The starting design was a 78-residue minibinder that laid two helices against excinuclease ABC subunit C from Actinomycetes.

Target sequence: MAFVYILECSDGSLYTGSTDRDVEHRVWQHNHDDAWAANHTRRHRPVNLVWCASVPDAGRAFALEKQIQGWSRAKKLALIDGRLEDLPALSRSRSGQTP

Starting binder sequence: LEEELAQLAREKEAIWDRRDRGMEDLYDEFQRNLRRAERNGGSEQAVDREYDRKTERIWDRYDADYEKLMAKKKAVLQ

Computed backbone of the complex, before any changes:
Amino acid sequence: MAFVYILECSDGSLYTGSTDRDVEHRVWQHNHDDAWAANHTRRHRPVNLVWCASVPDAGRAFALEKQIQGWSRAKKLALIDGRLEDLPALSRSRSGQTP
Amino acid sequence: LEEELAQLAREKEAIWDRRDRGMEDLYDEFQRNLRRAERNGGSEQAVDREYDRKTERIWDRYDADYEKLMAKKKAVLQ
Repeated sequence: MAFVYILECSDGSLYTGSTDRDVEHRVWQHNHDDAWAANHTRRHRPVNLVWCASVPDAGRAFALEKQIQGWSRAKKLALIDGRLEDLPALSRSRSGQTP
Repeated sequence: LEEELAQLAREKEAIWDRRDRGMEDLYDEFQRNLRRAERNGGSEQAVDREYDRKTERIWDRYDADYEKLMAKKKAVLQ
């Protein structure tokens, strides 16, 4: 089992990551561990966990992480806020056939 | 002062938009490169590493723009 997460940084940016370990420990690393934090999160501390999801394995977590990294801020905010109805605007244009 | 703060707000929004555009384009490029590697037996690890490098460059450009904006804000507030 692995996780994909979104952090809100002190500058308001939304940073996407993944981990096959404890998400809370990974967030602690971003805030306190200069060797294991990303350059961006280290520069804009404190960072806070604002969204998290589990996936079956690390490969799927890695794929989902990159997909979300490619999303606009507005789309990430919709996900964070649970406004899943706004997300299918892109999916409905590709999947406007039967369920 | 009020006019200058409005300009800073517009610059901040432009910085966000540039980052978002860059990442959307990079993800599309990444998907194309993955499909090509999968079809041709190329290295998916190399494609992943290139994506990670380019993502970091996009954040570096964002950080540089943000730093300039904060310097302007400091000057306006003095």

All structures and effects described here were predicted by computation, not measured, and real binding may differ.

On the binder's first helix, W16 and D20 sat by target R73, while M23, Y27 and F30 followed the target's helical stretch from K66 to G70. On the second, D48, Y51 and D52 gathered near target F62, K66 and Q69. Farther along, binder W59, Y62, D63 and Y66 covered a patch formed by target D11, S13, H40, R43 and H44.

The first mutant changed W to L at position 16, where the tryptophan rested against target G12 and R73. The model suggested much looser binding than for the starting design. No reliable placement of the binder emerged, so there were no new contacts to interpret. In this sequence, the large ring may have helped seat the first helix.

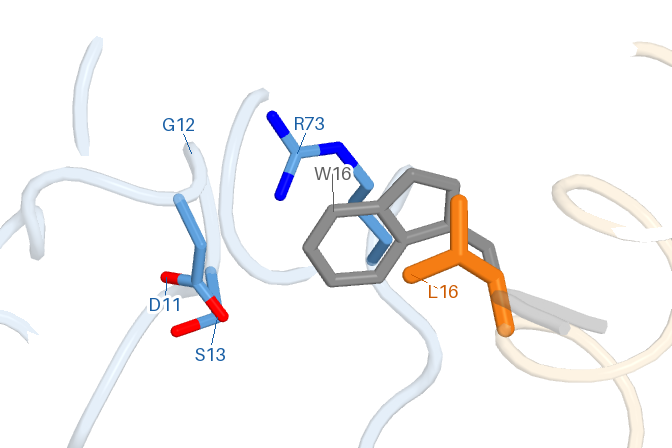
W to L at position 16, with the old side chain gray, the new one orange, and target D11, G12, S13 and R73 blue. Only one of the repeated predictions is pictured each time, with dashes for its possible hydrogen bonds; some don't hold up in repeat predictions, and the text doesn't count them.

The next mutant combined R to V at position 19 with Q to L at position 31. The arginine lay near target K76, and the glutamine had no lasting partner. The pair was predicted to bind better and became the baseline. Neither new side chain held a target contact, and binder Y27 lost its contact with target G70. Relief of repulsion between two positive charges was a plausible cause, though the replacements were not tested separately.

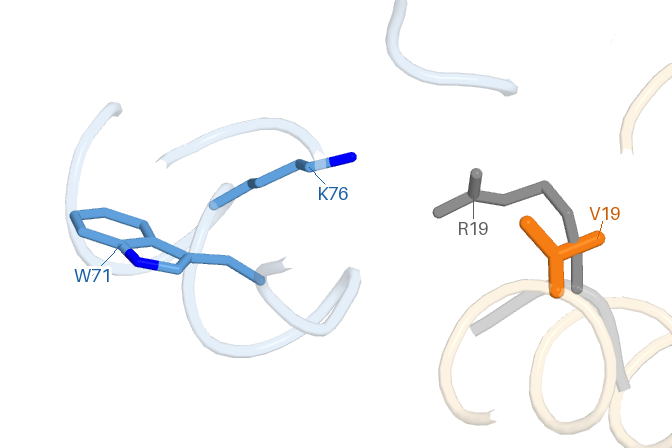
R to V at position 19, shown with target W71 and K76.

M to Y at position 23 came with F to D at position 30, replacing side chains that leaned on target Q69 and K66, respectively. The computed result was a decrease in binding. Both new residues kept those partners, and binder D30 and D48 each formed a salt bridge to target K66. Exposed ion pairs may have been poor compensation for an aromatic ring against the lysine, but the bulkier tyrosine could also have been responsible.

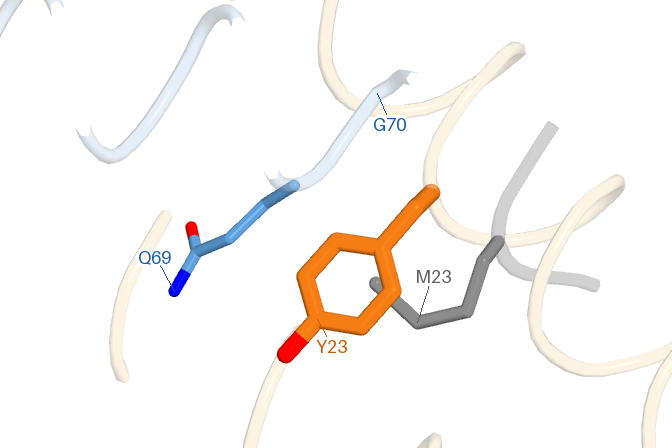
M to Y at position 23, beside target Q69 and G70.

W to L at position 16 was then made in the baseline carrying V19 and L31, where the tryptophan touched target G12, S13 and R73. The modeled complex suggested tighter binding, and the leucine was kept. It lay against target S13 alone, while binder D63 settled against target R43 and binder M23 left target Q69. These contacts did not explain the reversal, but the value of the replacement apparently depended on the changes already made at positions 19 and 31.

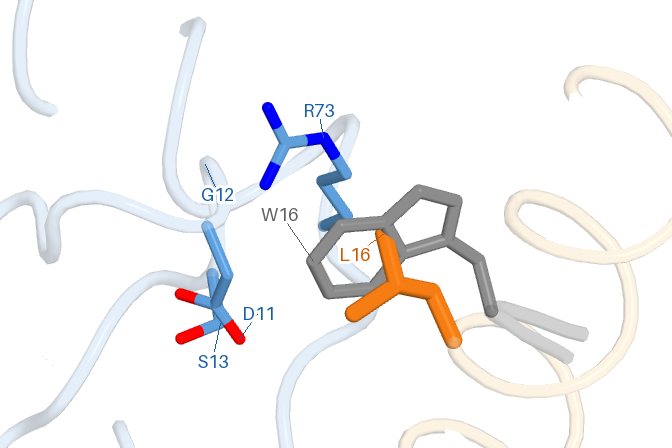
W to L at position 16, among target D11, G12, S13 and R73.

On the second helix, E to L at position 44 was paired with D to G at position 48. The glutamate had no stable contact, and the aspartate only grazed target K66. This mutant was expected to bind worse than the baseline. Binder L44 stayed off the target, G48 just reached target F62, and binder F30 gained contact with that same ring. Glycine may have weakened the helix, and two acids were also removed near a basic part of the target.

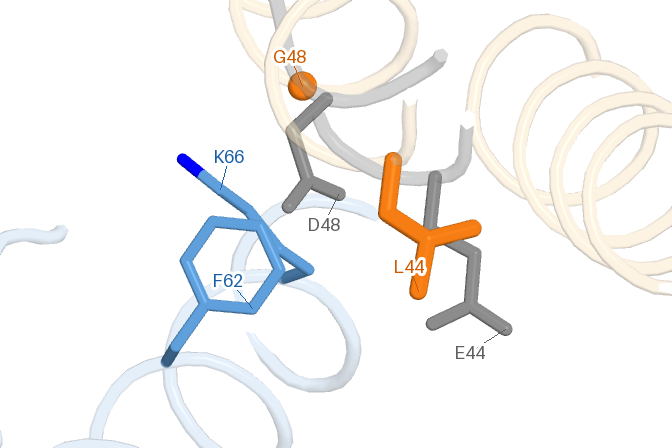
D to G at position 48 and E to L at position 44, with target F62 and K66.

Y to F at position 62 altered a tyrosine that lay against target D11 and H40 and hydrogen-bonded to the aspartate. Predicted binding fell sharply, and the model could no longer place the binder with confidence. Since only the hydroxyl was removed, its bond to target D11 was probably an important anchor.

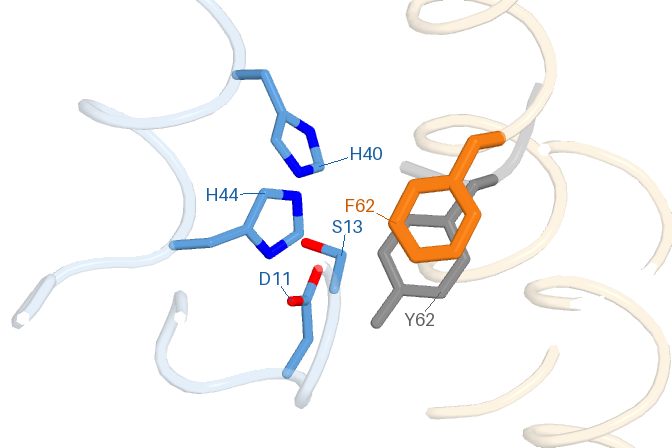
Y to F at position 62, facing target D11, S13, H40 and H44.

Next came L to I at position 16 and D to F at position 52. The leucine rested on target S13, and the aspartate brushed target K66. The model pointed to looser binding. Binder I16 only skimmed target R73, F52 lay across target E65 and K66, and binder D48 gained a salt bridge to that lysine. Isoleucine branches close to the backbone and may have suited the helix less well, though its effect could not be separated from the phenylalanine's.

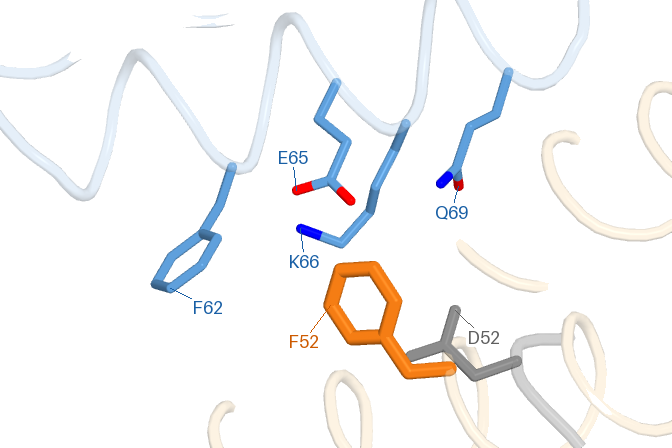
D to F at position 52, with target F62, E65, K66 and Q69.

D to Y at position 48 was combined with W to N at position 59. The aspartate scarcely reached target K66, whereas the tryptophan spanned target S13, Y15 and H40. The mutant was predicted to bind far worse. Binder Y48 met target F62, but N59 only brushed target Y15 and H40. The binder shifted, regaining the M23 contact with target Q69 while losing the L16 contact with target S13 and the D60 salt bridge to target R43. Loss of the broad indole surface seemed the likelier cause, although it was not isolated.

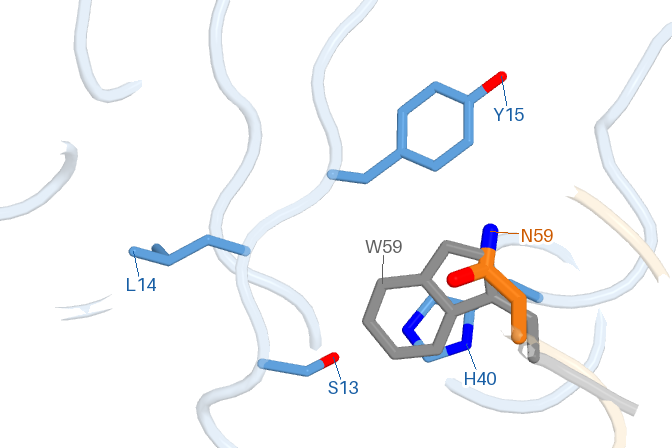
W to N at position 59, beside target S13, L14, Y15 and H40.

Another mutant joined Y to F at position 27 with L to D at position 31. The tyrosine lay along target K66 and Q67, and the leucine had no regular partner. Computed binding decreased relative to the baseline. Binder F27 kept both contacts, and D31 made a glancing approach to target R92. Either the missing hydroxyl or aspartate's poor helix propensity could have contributed.

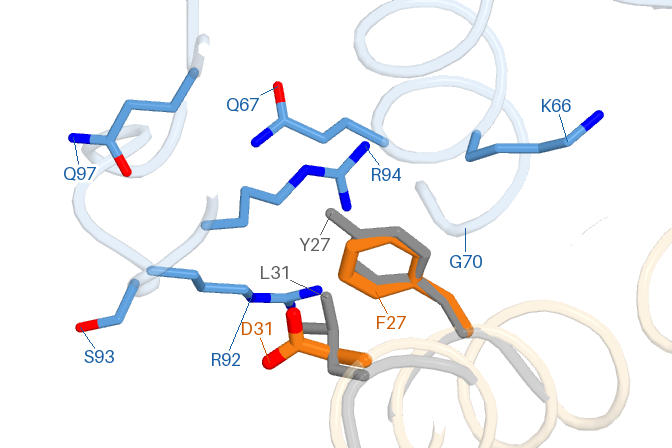
Y to F at position 27 and L to D at position 31, with target residues including K66, Q67, G70 and R92.

N to S at position 40 accompanied T to Y at position 55. The asparagine made no persistent contact, and the threonine lightly touched target Q69. The modeled complex suggested essentially unchanged binding, so the baseline stood. Binder S40 remained free, while Y55 lay against target Y15 and Q69. The added contact was apparently too little to matter, or was offset by the serine.

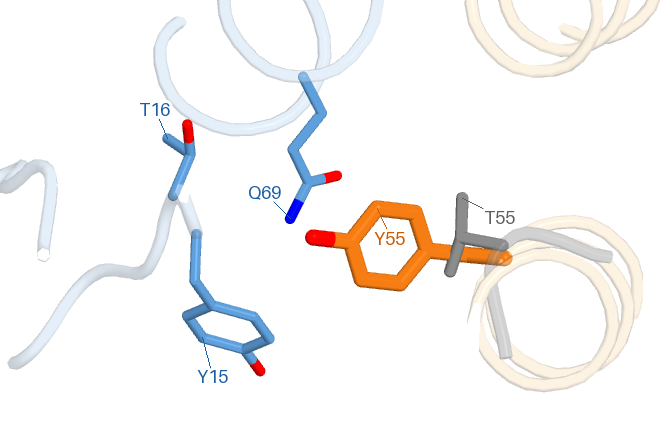
T to Y at position 55, near target Y15, T16 and Q69.

R to A at position 57 shortened a side chain with no lasting target contact. The mutant was expected to bind about equally well and was not kept. Alanine made no contact either, consistent with a position outside the interface.

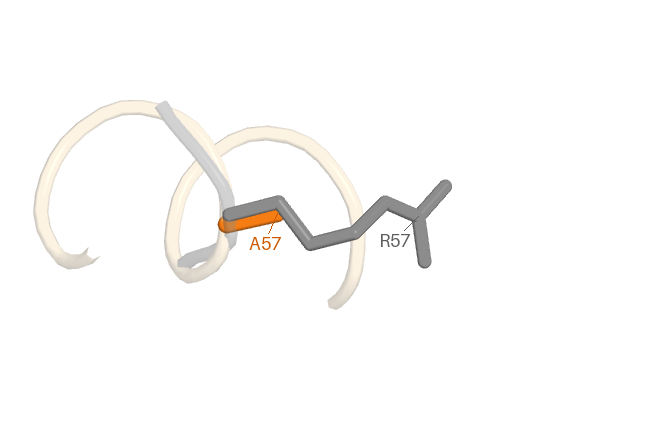
R to A at position 57, with no target residue close enough to draw.

Y to R at position 62 replaced the ring that touched target H40 and hydrogen-bonded to target D11. The predicted change was a large loss of binding. Arginine formed a salt bridge with that aspartate, but the binder moved: its K12, L16 and D20 lost contacts with target D11, S13 and R73, respectively. Binder E24 and D28 now paired with target R92, and binder M23 met target Q69. Together with the phenylalanine result, this implied that the site needed both ring and hydroxyl.

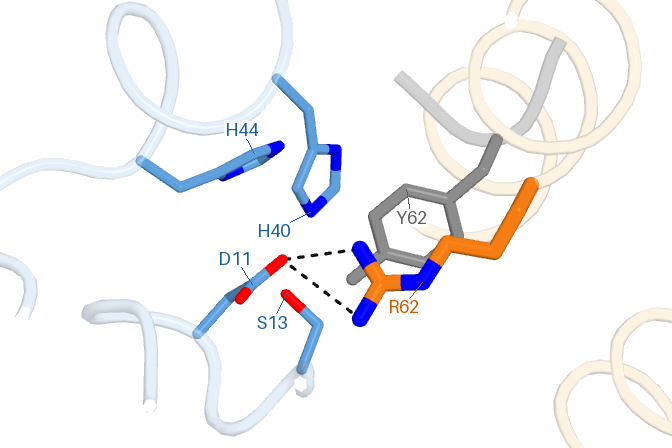
Y to R at position 62, with target D11, S13, H40 and H44.

R to A at position 35 was tried with Y to H at position 51. The arginine grazed target G96, while the tyrosine rested on target K66 and hydrogen-bonded to target Q69. The model suggested little difference in binding, and the baseline was retained. Binder A35 had no stable contact, and H51 kept the lysine contact without the hydrogen bond, so that bond seemed dispensable here.

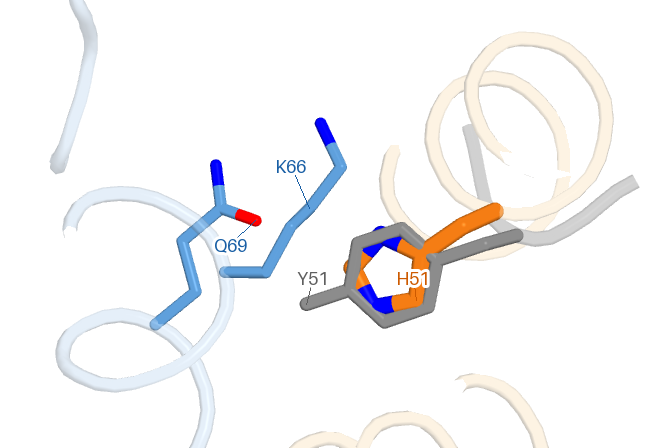
Y to H at position 51, beside target K66 and Q69.

Y to F at position 27 was then made alone, on the ring lying against target K66 and Q67. It was predicted to bind worse. Phenylalanine touched the same two residues, so the contacts offered no explanation. Still, losing the hydroxyl was unfavorable by itself and could have accounted for the earlier result with binder D31.

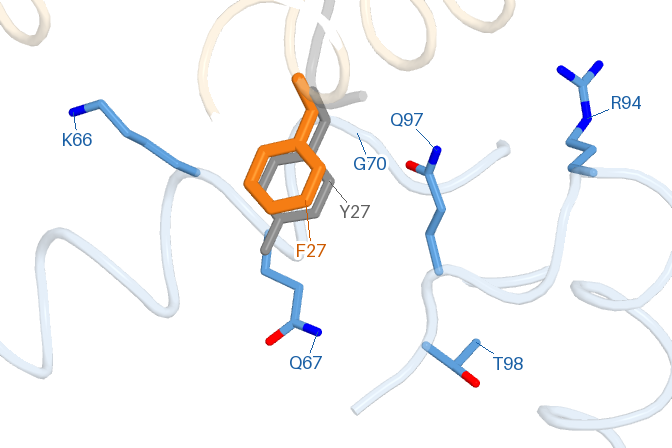
Y to F at position 27, with target K66, Q67, G70, R94, Q97 and T98.

D to M at position 52 and T to H at position 55 replaced residues that only skimmed target K66 and Q69, respectively. Computed binding increased, and this mutant became the baseline. Binder M52 lay against target F62, while H55 contacted target Y15 and Q69 and hydrogen-bonded to the glutamine. Binder D48 also gained a salt bridge to target K66. A flexible nonpolar chain suited the phenyl ring and an imidazole suited the amide, so either replacement or both could have helped.

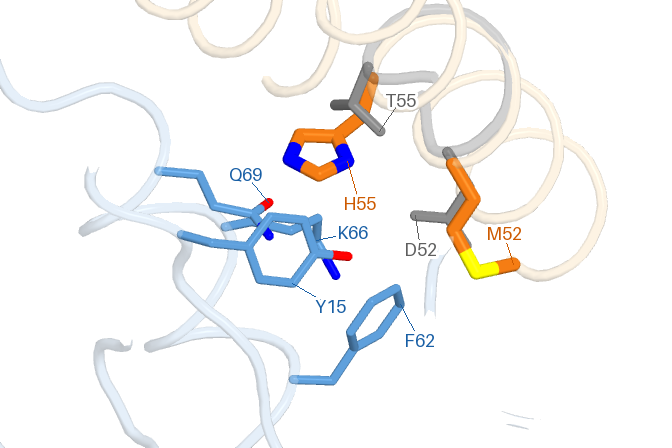
T to H at position 55 and D to M at position 52, with target Y15, F62, K66 and Q69.

Y to H at position 27 was paired with M to L at position 52. The tyrosine touched target K66 and Q67, and the methionine touched target F62. The modeled complex suggested much looser binding. Binder H27 hydrogen-bonded to the backbone of target K66 and rested on target G70, while binder L52 kept the methionine's partner. The altered packing at position 27 was the stronger suspect, given its sensitivity to phenylalanine, but the leucine could not be excluded.

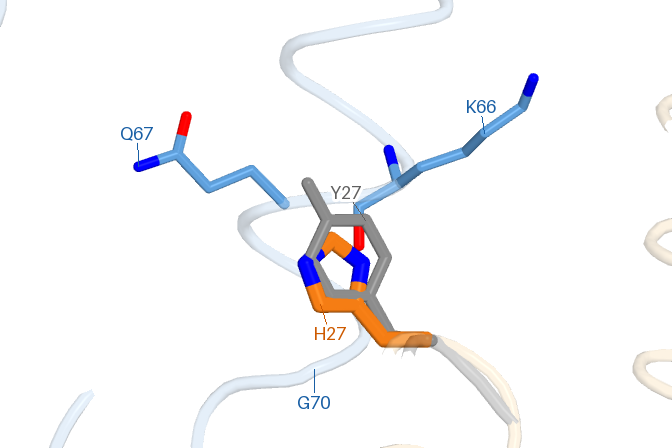
Y to H at position 27, near target K66, Q67 and G70.

E to K at position 56 reversed the charge of a residue hydrogen-bonded to target N39. The mutant was expected to bind worse than the baseline. Lysine made only faint contact with the asparagine, and the likely cost was the loss of an acceptor for its hydrogen bond.

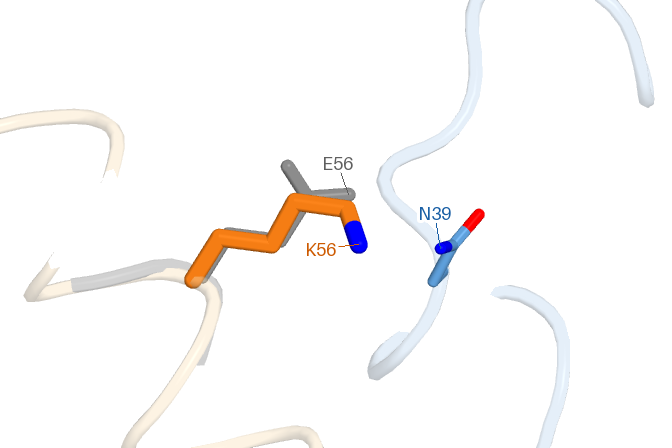
E to K at position 56, beside target N39.

The best design overall carried L16, V19, L31, M52 and H55. It was predicted to bind far better than the starting design, with a confidently modeled interface.

Its sequence was: LEEELAQLAREKEAILDRVDRGMEDLYDEFLRNLRRAERNGGSEQAVDREYMRKHERIWDRYDADYEKLMAKKKAVLQ

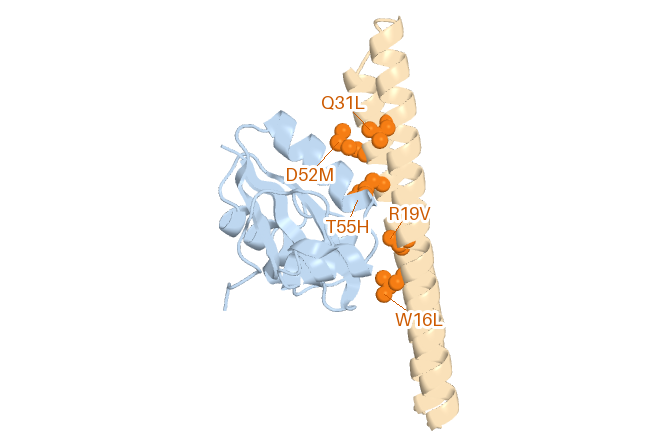
The whole final complex, with the target pale blue, the binder pale orange, and side chains that differ from the start as orange spheres.

For this target, the predictions favored tyrosine at binder position 62, offering a ring and a hydroxyl to target D11 and H40, and another at position 27 along target K66 and Q67. Less directly, they supported a broad aromatic at position 59, over target S13, Y15 and H40. They also favored the combination of a flexible nonpolar residue at 52, against target F62, and a hydrogen-bonding ring at 55, by target Y15 and Q69.

Around these, glutamate was preferred to lysine at binder position 56, facing target N39. The best model also placed binder D48 against target K66 and binder D60 and D63 against target R43, though none of those acids was tested alone. Leucine at 16 was favored only once V19 and L31 were present. The predictions argued against replacing the tyrosines at 27 and 62 and, more tentatively, against shrinking position 59, putting glycine at 48, or keeping a positive charge near target K76. New salt bridges did not rescue predicted binding in mutants that gave up an aromatic contact at 30 or 62.